# Fitting a minibinder to a methionine–tRNA ligase

A phenylalanine sits at the heart of this site, on a short helical stretch with prolines close by. To one side lies a strand with more aromatic residues, and to the other a loop carrying an aspartate and a lysine. The target is methionine–tRNA ligase from Candidatus Kaiserbacteria bacterium RIFCSPLOWO2_01_FULL_51_21, possibly just one domain of it.

Target sequence: MEQEKKDLITLEDFKKVDLRIGTIRTAELVPNTDKLLRLLVDLGEEEPRQIIAGIAPFIPDPATLVGTQCVFVANMAPRELRGLVSSGMLLAARTKDGVFAFLRPTAELPVGTRLT

Starting minibinder, 93 residues: MVEKFVKILKEVSTDNPKKAAEDMFEKLLELKEVKSAELREARPGKYVIKVELKDGSRYVFGAMYVTDDGKLYLMLAPMDAKTKVSRYRMIER

Structure prediction before any mutation:
Amino acid sequence: MEQEKKDLITLEDFKKVDLRIGTIRTAELVPNTDKLLRLLVDLGEEEPRQIIAGIAPFIPDPATLVGTQCVFVANMAPRELRGLVSSGMLLAARTKDGVFAFLRPTAELPVGTRLT
Amino acid sequence: MVEKFVKILKEVSTDNPKKAAEDMFEKLLELKEVKSAELREARPGKYVIKVELKDGSRYVFGAMYVTDDGKLYLMLAPMDAKTKVSRYRMIER
Repeated sequence: MEQEKKDLITLEDFKKVDLRIGTIRTAELVPNTDKLLRLLVDLGEEEPRQIIAGIAPFIPDPATLVGTQCVFVANMAPRELRGLVSSGMLLAARTKDGVFAFLRPTAELPVGTRLT
Repeated sequence: MVEKFVKILKEVSTDNPKKAAEDMFEKLLELKEVKSAELREARPGKYVIKVELKDGSRYVFGAMYVTDDGKLYLMLAPMDAKTKVSRYRMIER
């Protein structure tokens, strides 16, 4: 597996990405799929958002995600996955030697806190 | 202890989720640190082993075949809600 080299960006480019702390309010397997979790994510907005993440095989029980603060991209263009609309992106990491991890704040933060 | 658990994932030689789960279950029960372990089928094609160690810490192993990409996923995670890190292995065919 090779990592793709990426071009340099400007600060203006980076500021286009809206990174926020969100709290997972619900998490469940998308019916008839093996990999997709449907998350309702509180980003400090009037209502939680639906975000679809292909992480089920790495999670022992989706219910254990409830209450977890993670980092999300809040301004991804909506996309359709298996007939469901995903309005954001969960950030997570996998290593070549078999570690899966979320990116989490070192301290509890207000929901919707923007990263700078 | 995590190294012993990761070794158990690495030693699986089958792509069958039930057989993989049974293999891991047997190896877990052989560890002196393990107080108890319980194997169950959480849903069709997904097997889960809940492990309690003598020091009170708890872990989950999982085995799940994903038909869409043709891989058996093995995973290991602590049950502590504060720790959101898992170890995994993928086995093809």

Every structure and binding outcome here was predicted, not measured. Each mutant was built from the working design, meaning the best one so far, and compared with it. All changes were made in the binder.

## The strand beside the target's F58 and F100

The first mutant combined D69E, Y73W and Y88L, which in this model appeared to leave the binder far worse at binding. Binder Y88 had rested against target F58, R94 and G98 through F100. Binder Y73 had touched target P57 and F58, and binder D69 had formed a salt bridge with target K35. The mutant could not be placed reliably. Leucine lacks tyrosine's broad, flat face, but the bulkier tryptophan or longer acid may also have mattered.

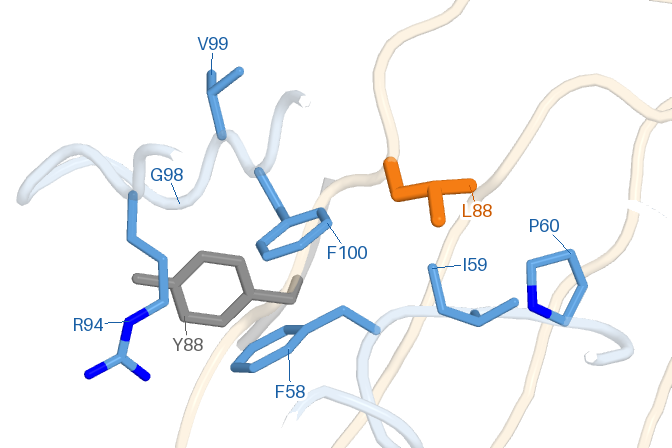
Y88L near target F58, R94 and F100, with the mutant laid onto the earlier pose, the old side chain gray, the new one orange and target residues blue. Throughout, dashed lines are the polar contacts of just the one model drawn; the discussion ignores those that don't recur across predictions.

Carrying R43I and Y88D, the binder was predicted to bind far worse than the working design. Binder R43 had lain against target L29, and no dependable complex emerged to show what isoleucine did there. Aspartate at 88 offered a small, charged group to a largely nonpolar patch, plausibly a costly exchange.

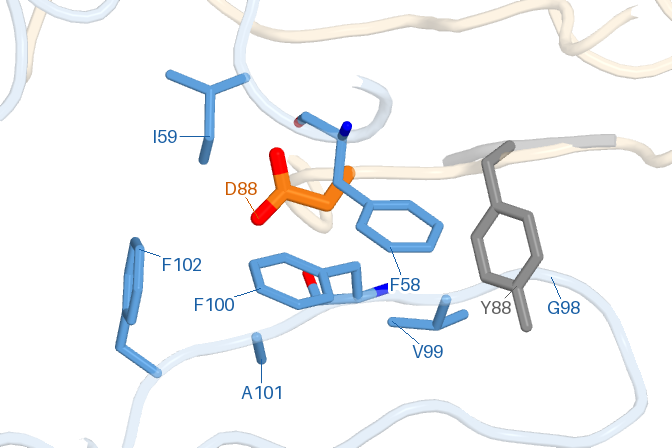
Y88D near target F58, V99 and F100, overlaid on the earlier pose.

In simulations of the complex, the D69N and R87E mutant bound much less favorably. Asparagine removed the charge that had paired binder position 69 with target K35, while glutamate reversed the charge of a strand residue that had leaned on target V99. With the binding geometry uncertain, neither change could be singled out.

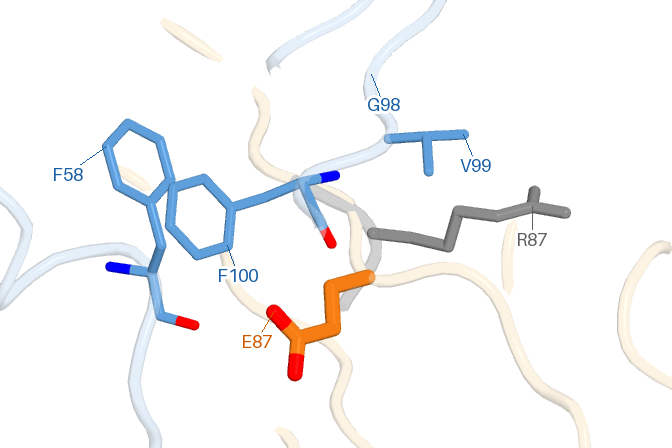
R87E near target G98, V99 and F100, overlaid on the earlier pose.

For D68Q with S86E, the computed verdict was a severely impaired binder. Binder D68 had formed a salt bridge with target R82. Binder S86 had hydrogen-bonded to the backbone of target F58 while its own backbone paired with target F100. No trustworthy arrangement was found, perhaps because a long, charged glutamate was hard to fit where a small hydroxyl had served.

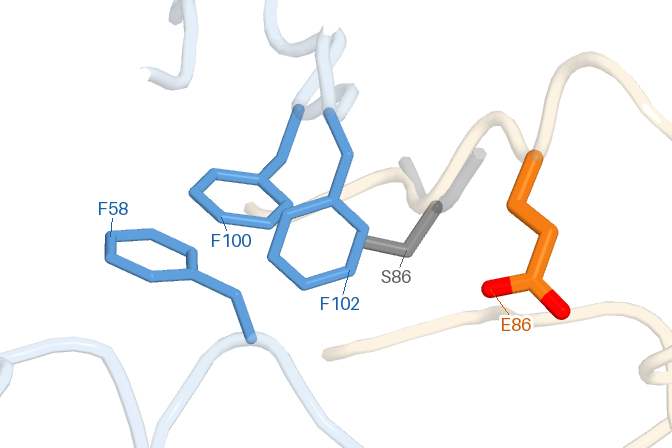
S86E near target F58, F100 and F102, overlaid on the earlier pose.

Applied together, K84Q and Y88L were predicted to be highly detrimental. Binder K84 had stretched along target T68, F102 and R104 and hydrogen-bonded to the backbone of target T64. This mutant therefore altered both ends of the strand's contact surface, and its position on the target was unresolved. Leucine at 88 had now failed with different partners, making it a suspect.

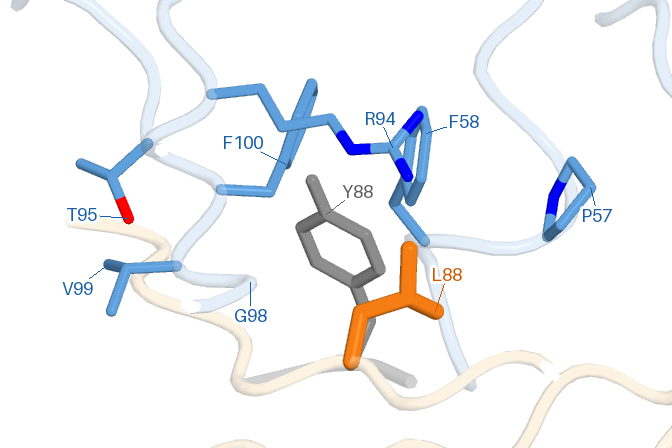
Y88L among target F58, R94, V99 and F100.

The R43I, Y88M and M90I mutant probably bound far less strongly, according to the prediction. Binder M90 had only grazed target R94, so the substitutions at 43 and 88 disturbed more existing contact. Again there was no reliable complex to inspect. Methionine is hydrophobic, but its flexible chain may be a poor substitute for a ring. The starting sequence remained the working design.

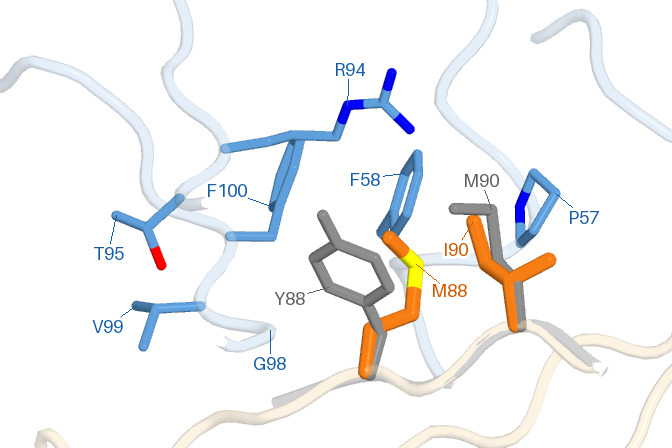
Y88M and M90I with target F58, R94 and F100, overlaid on the earlier pose.

## The flanks around the target's D34 and F102

In this model, V66N, K82R and K84Q appeared to weaken binding. Binder V66 had nestled against target D34, K35 and P57, whereas asparagine kept only D34, and the salt bridge from binder D69 disappeared. Binder R82 preserved the backbone hydrogen bond to target R104. Binder Q84 still touched target T68 and F102 and paired with the F102 backbone, but lost T64 and R104. Thinner contact on both flanks could explain the decline.

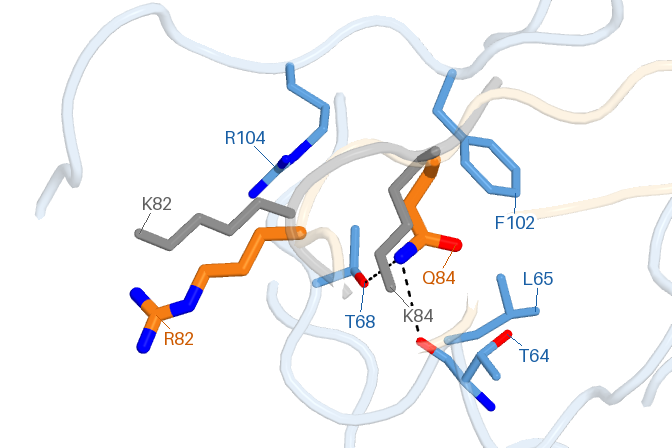
K84Q and K82R near target T64, T68, F102 and R104.

With T14V, E52V and M64E, the binder was expected to bind worse than the working design. Binder positions 14 and 52 had no lasting target contact before or after. Binder M64 had lain against target D34 and P57, but glutamate only brushed P57. Repulsion between the new acid and D34 was a reasonable explanation, though the change was not tested alone.

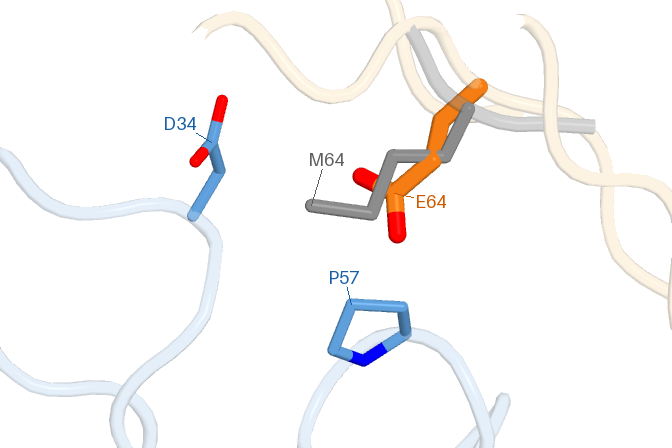
M64E beside target D34 and P57.

The V60W and K84F mutant bound about as favorably as the working design in simulations. Binder W60 kept valine's contact with target P60 and extended to D61. Binder F84 gave up lysine's hydrogen bond and settled against target I59, P60, F100 and F102. Large rings seemed to be tolerated here without a net benefit, and neither was retained.

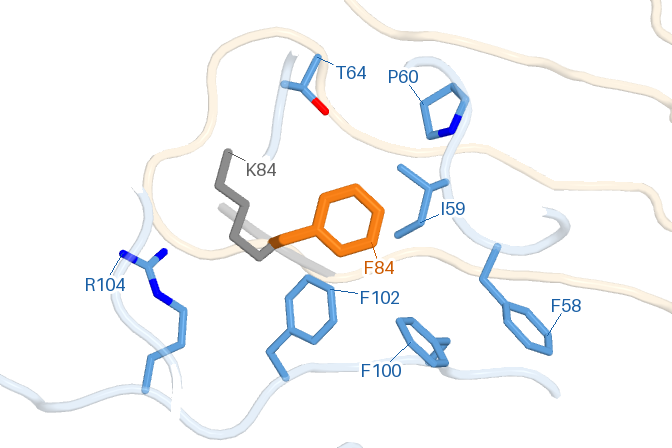
K84F near target I59, P60, F100 and F102.

The predicted verdict on K84E with R87V was a greatly impaired binder. Its placement was too uncertain to yield contacts. Glutamate at binder position 84 brought a short, charged side chain toward target F102, and valine at 87 shortened the residue beside target V99. Either could have been responsible.

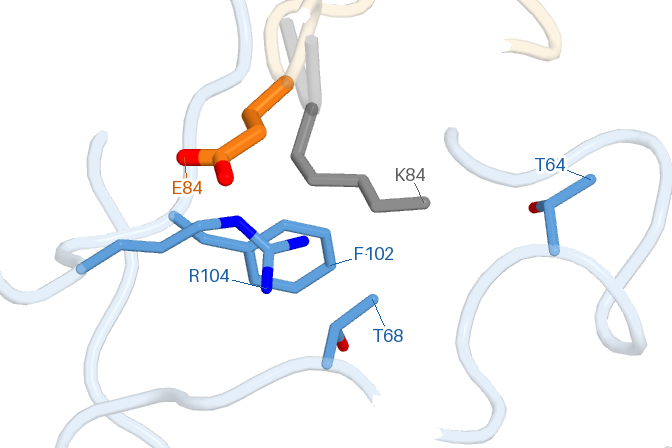
K84E near target T64, T68, F102 and R104.

Y73L and K82H together were predicted to be detrimental. Binder H82 kept the backbone hydrogen bond to target R104, as expected of a bond that needs no particular side chain. Binder L73 still touched target P57 but no longer reached F58, and binder V66 lost contact with target D34. Losing aromatic contact with F58 was the likelier cause. The working design was still unchanged.

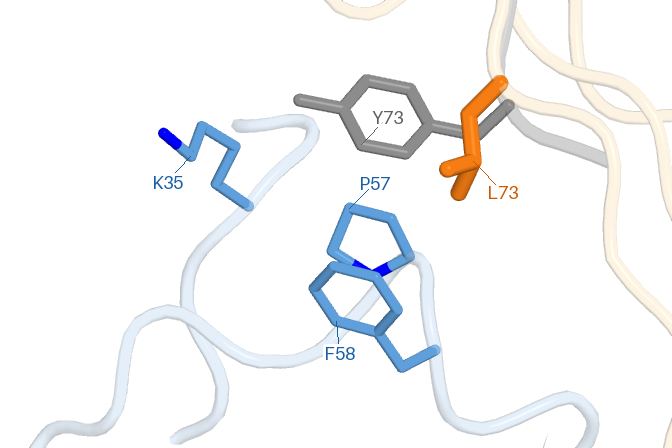
Y73L near target K35, P57 and F58.

## From the target's L29 across P60 to L65

The K46R and Y65R mutant probably bound more strongly, by the model's estimate, and became the working design. Binder K46 had hydrogen-bonded to the backbone of target P60. Arginine reached the backbones of target A56, I59 and P60 and also lay against L29. Nearby, binder R43 gained hydrogen bonds to the backbones of target V30 and T33, although binder D69 lost its salt bridge. Binder position 65 only skimmed target D34 either way. The gain therefore seemed to come from position 46, since arginine's branched tip can donate to several backbone carbonyls at once.

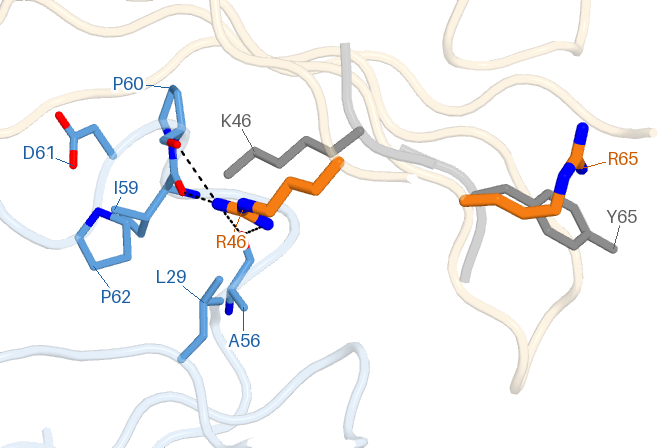
K46R and Y65R with target L29, A56, I59 and P60.

In this model, R43V, G62L and M79S appeared to leave the binder much worse at binding. Binder V43 lost arginine's hydrogen bonds to target V30 and T33 and scarcely reached L29. Binder S79 lost methionine's contact with target T64. Binder L62 made more contact than glycine had, meeting target P57 and P60, but neighboring binder V60 and M75 shed contacts. The shortened side chains and possible crowding by leucine were all plausible causes.

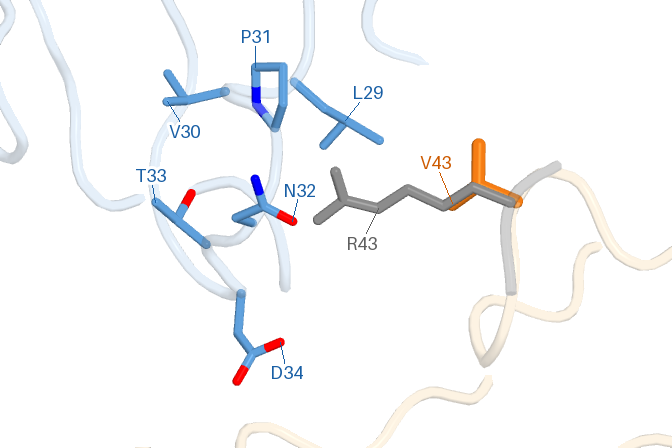
R43V beside the target stretch from L29 to D34.

Carrying A81P and K84L, the binder was predicted to bind better, and both changes were kept. Binder L84 traded lysine's hydrogen bond to target T64 and its contact with T68 for nonpolar contact with L65, while staying against F102. Binder P81 made a backbone hydrogen bond to target R104, where alanine had made no lasting contact. Leucine likely suited the greasy patch and proline may have steadied the loop, but their contributions could not be separated.

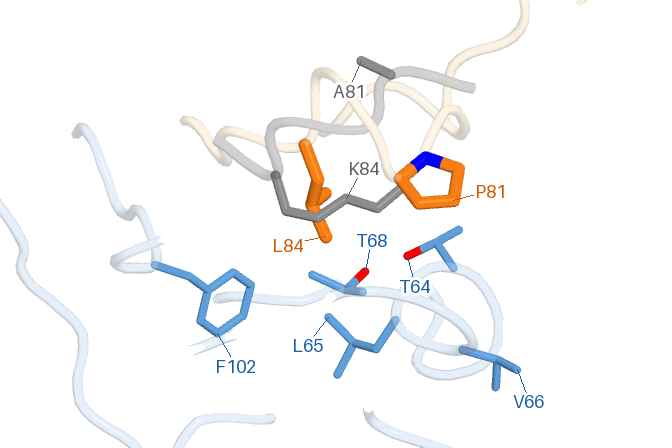
K84L and A81P near target T64, L65, T68 and F102.

In simulations, the R46K, M64E and P81A mutant bound far less favorably and was set aside. It withdrew the arginine that had bonded to the target backbone around P60, removed the loop proline near target R104, and again put an acid beside target D34. No credible complex was obtained, so the loss could not be divided among them.

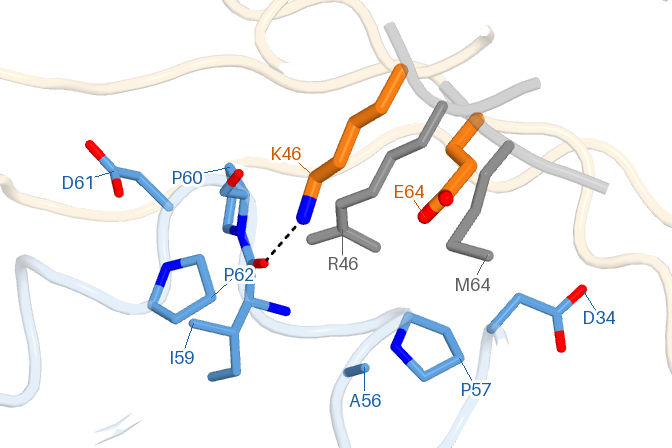
R46K and M64E near target D34, A56, I59 and P60.

## The surface around the target's P57 and F58

For S86T with M90T, the computed verdict was an equivalent binder. Binder T86 kept serine's hydrogen bond to the backbone of target F58 and its backbone pairing with F100, and added nonpolar contact with F58. Binder T90 lost methionine's faint touch on target R94. Threonine evidently fitted at 86, but the pair offered no clear advantage and was not adopted.

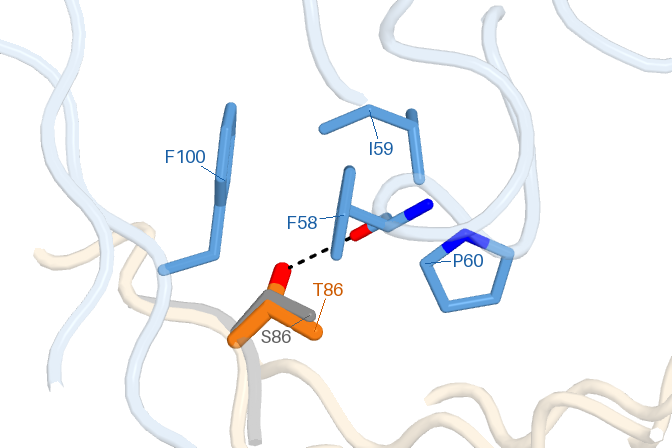
S86T near target F58, I59, P60 and F100.

V66K with A77I was predicted to be strongly detrimental, and the working design stood. Binder K66 still touched target K35 and P57, and binder I77 still touched target P60, so the direct contacts did not explain the drop. Elsewhere, binder R43, V60 and M75 each lost a contact. A positive charge beside K35, or extra bulk against P60, may have shifted the fit.

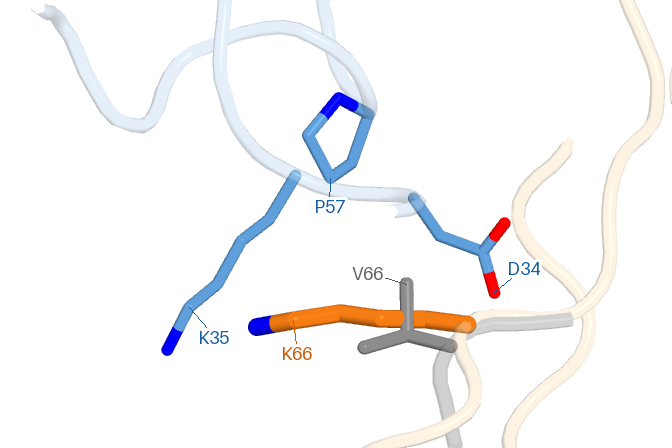
V66K near target D34, K35 and P57.

The M64Q, S86T and Y88F mutant probably bound more strongly, as modelled, and replaced the working design. Binder Q64 stayed against target D34 and added a hydrogen bond to its backbone, which an amide can donate and a charged glutamate cannot. Binder F88 lost tyrosine's hydrogen bond to target T95 but kept the broad ring contact and the backbone pairing with G98, suggesting that the hydroxyl was dispensable. Binder T86 behaved much as before. Glutamine's new bond was an attractive explanation, though an unproven one.

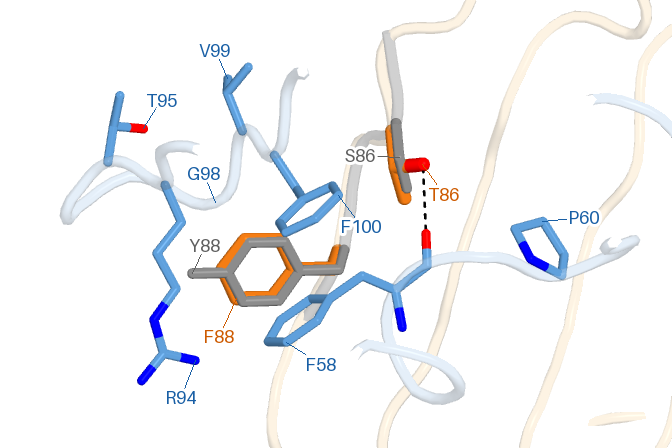
Y88F and S86T near target F58, R94, V99 and F100.

In this model, T14V, R65Y and P78V appeared to improve binding, and all were carried forward. Binder positions 14 and 78 had no sustained target contact, and the restored tyrosine at 65 only brushed target D34. Binder Q64 gained contact with target P57 and binder M79 with target I59 and P60, while binder T67, D68 and Y73 lost contacts. These shifts did not clearly explain the gain. Valine favors strands, so replacing proline at 78 may have helped position the adjacent M79.

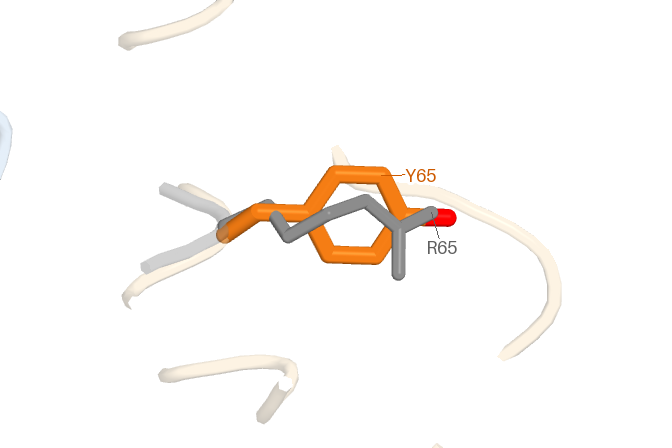
R65Y, with no target residue close enough to be drawn.

## The whole interface

That mutant was the best overall, with a confidently modelled interface and far better predicted binding than the start. It carried T14V, K46R, M64Q, P78V, A81P, K84L, S86T and Y88F.

Final sequence: MVEKFVKILKEVSVDNPKKAAEDMFEKLLELKEVKSAELREARPGRYVIKVELKDGSRYVFGAQYVTDDGKLYLMLAVMDPKTLVTRFRMIER

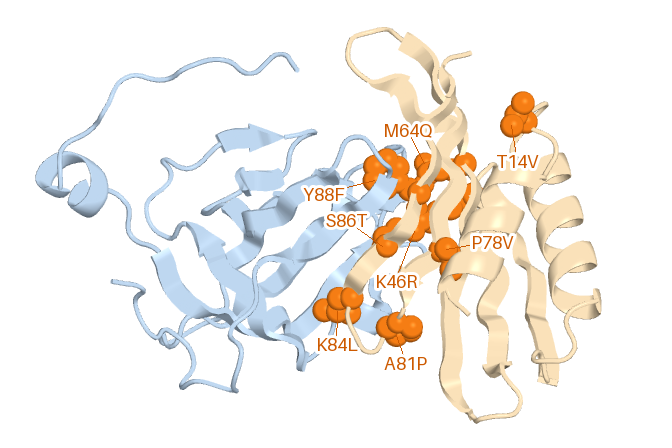
The final complex, with the target pale blue, the binder pale orange and the side chains that differ from the start as orange spheres.

## What this target wants

The predictions favored a binder strand that paired with the backbone of target G98 and F100. Along it, they favored an aromatic ring at binder position 88 against target F58 and R94, a small hydroxyl side chain at 86 to bond with the F58 backbone, and leucine at 84 against target L65 and F102, alongside proline at 81. Arginine at 87 was best left in place.

Across the site, they favored arginines at binder positions 43 and 46, which lay against target L29 and hydrogen-bonded to exposed target backbone. Near target D34 and P57, they favored a neutral amide at binder position 64 and a compact valine at 66. Binder M75 and M79 supplied nonpolar cover from target P57 to P60.

The predictions disfavored mutants with nonaromatic residues at binder position 88, glutamate at 64, 84, 86 or 87, short hydrophobic residues at 43, polar or charged residues at 66, or added bulk at 62 or 77. Because every mutant combined changes, these preferences remain inferences, strongest where they recurred with different partners.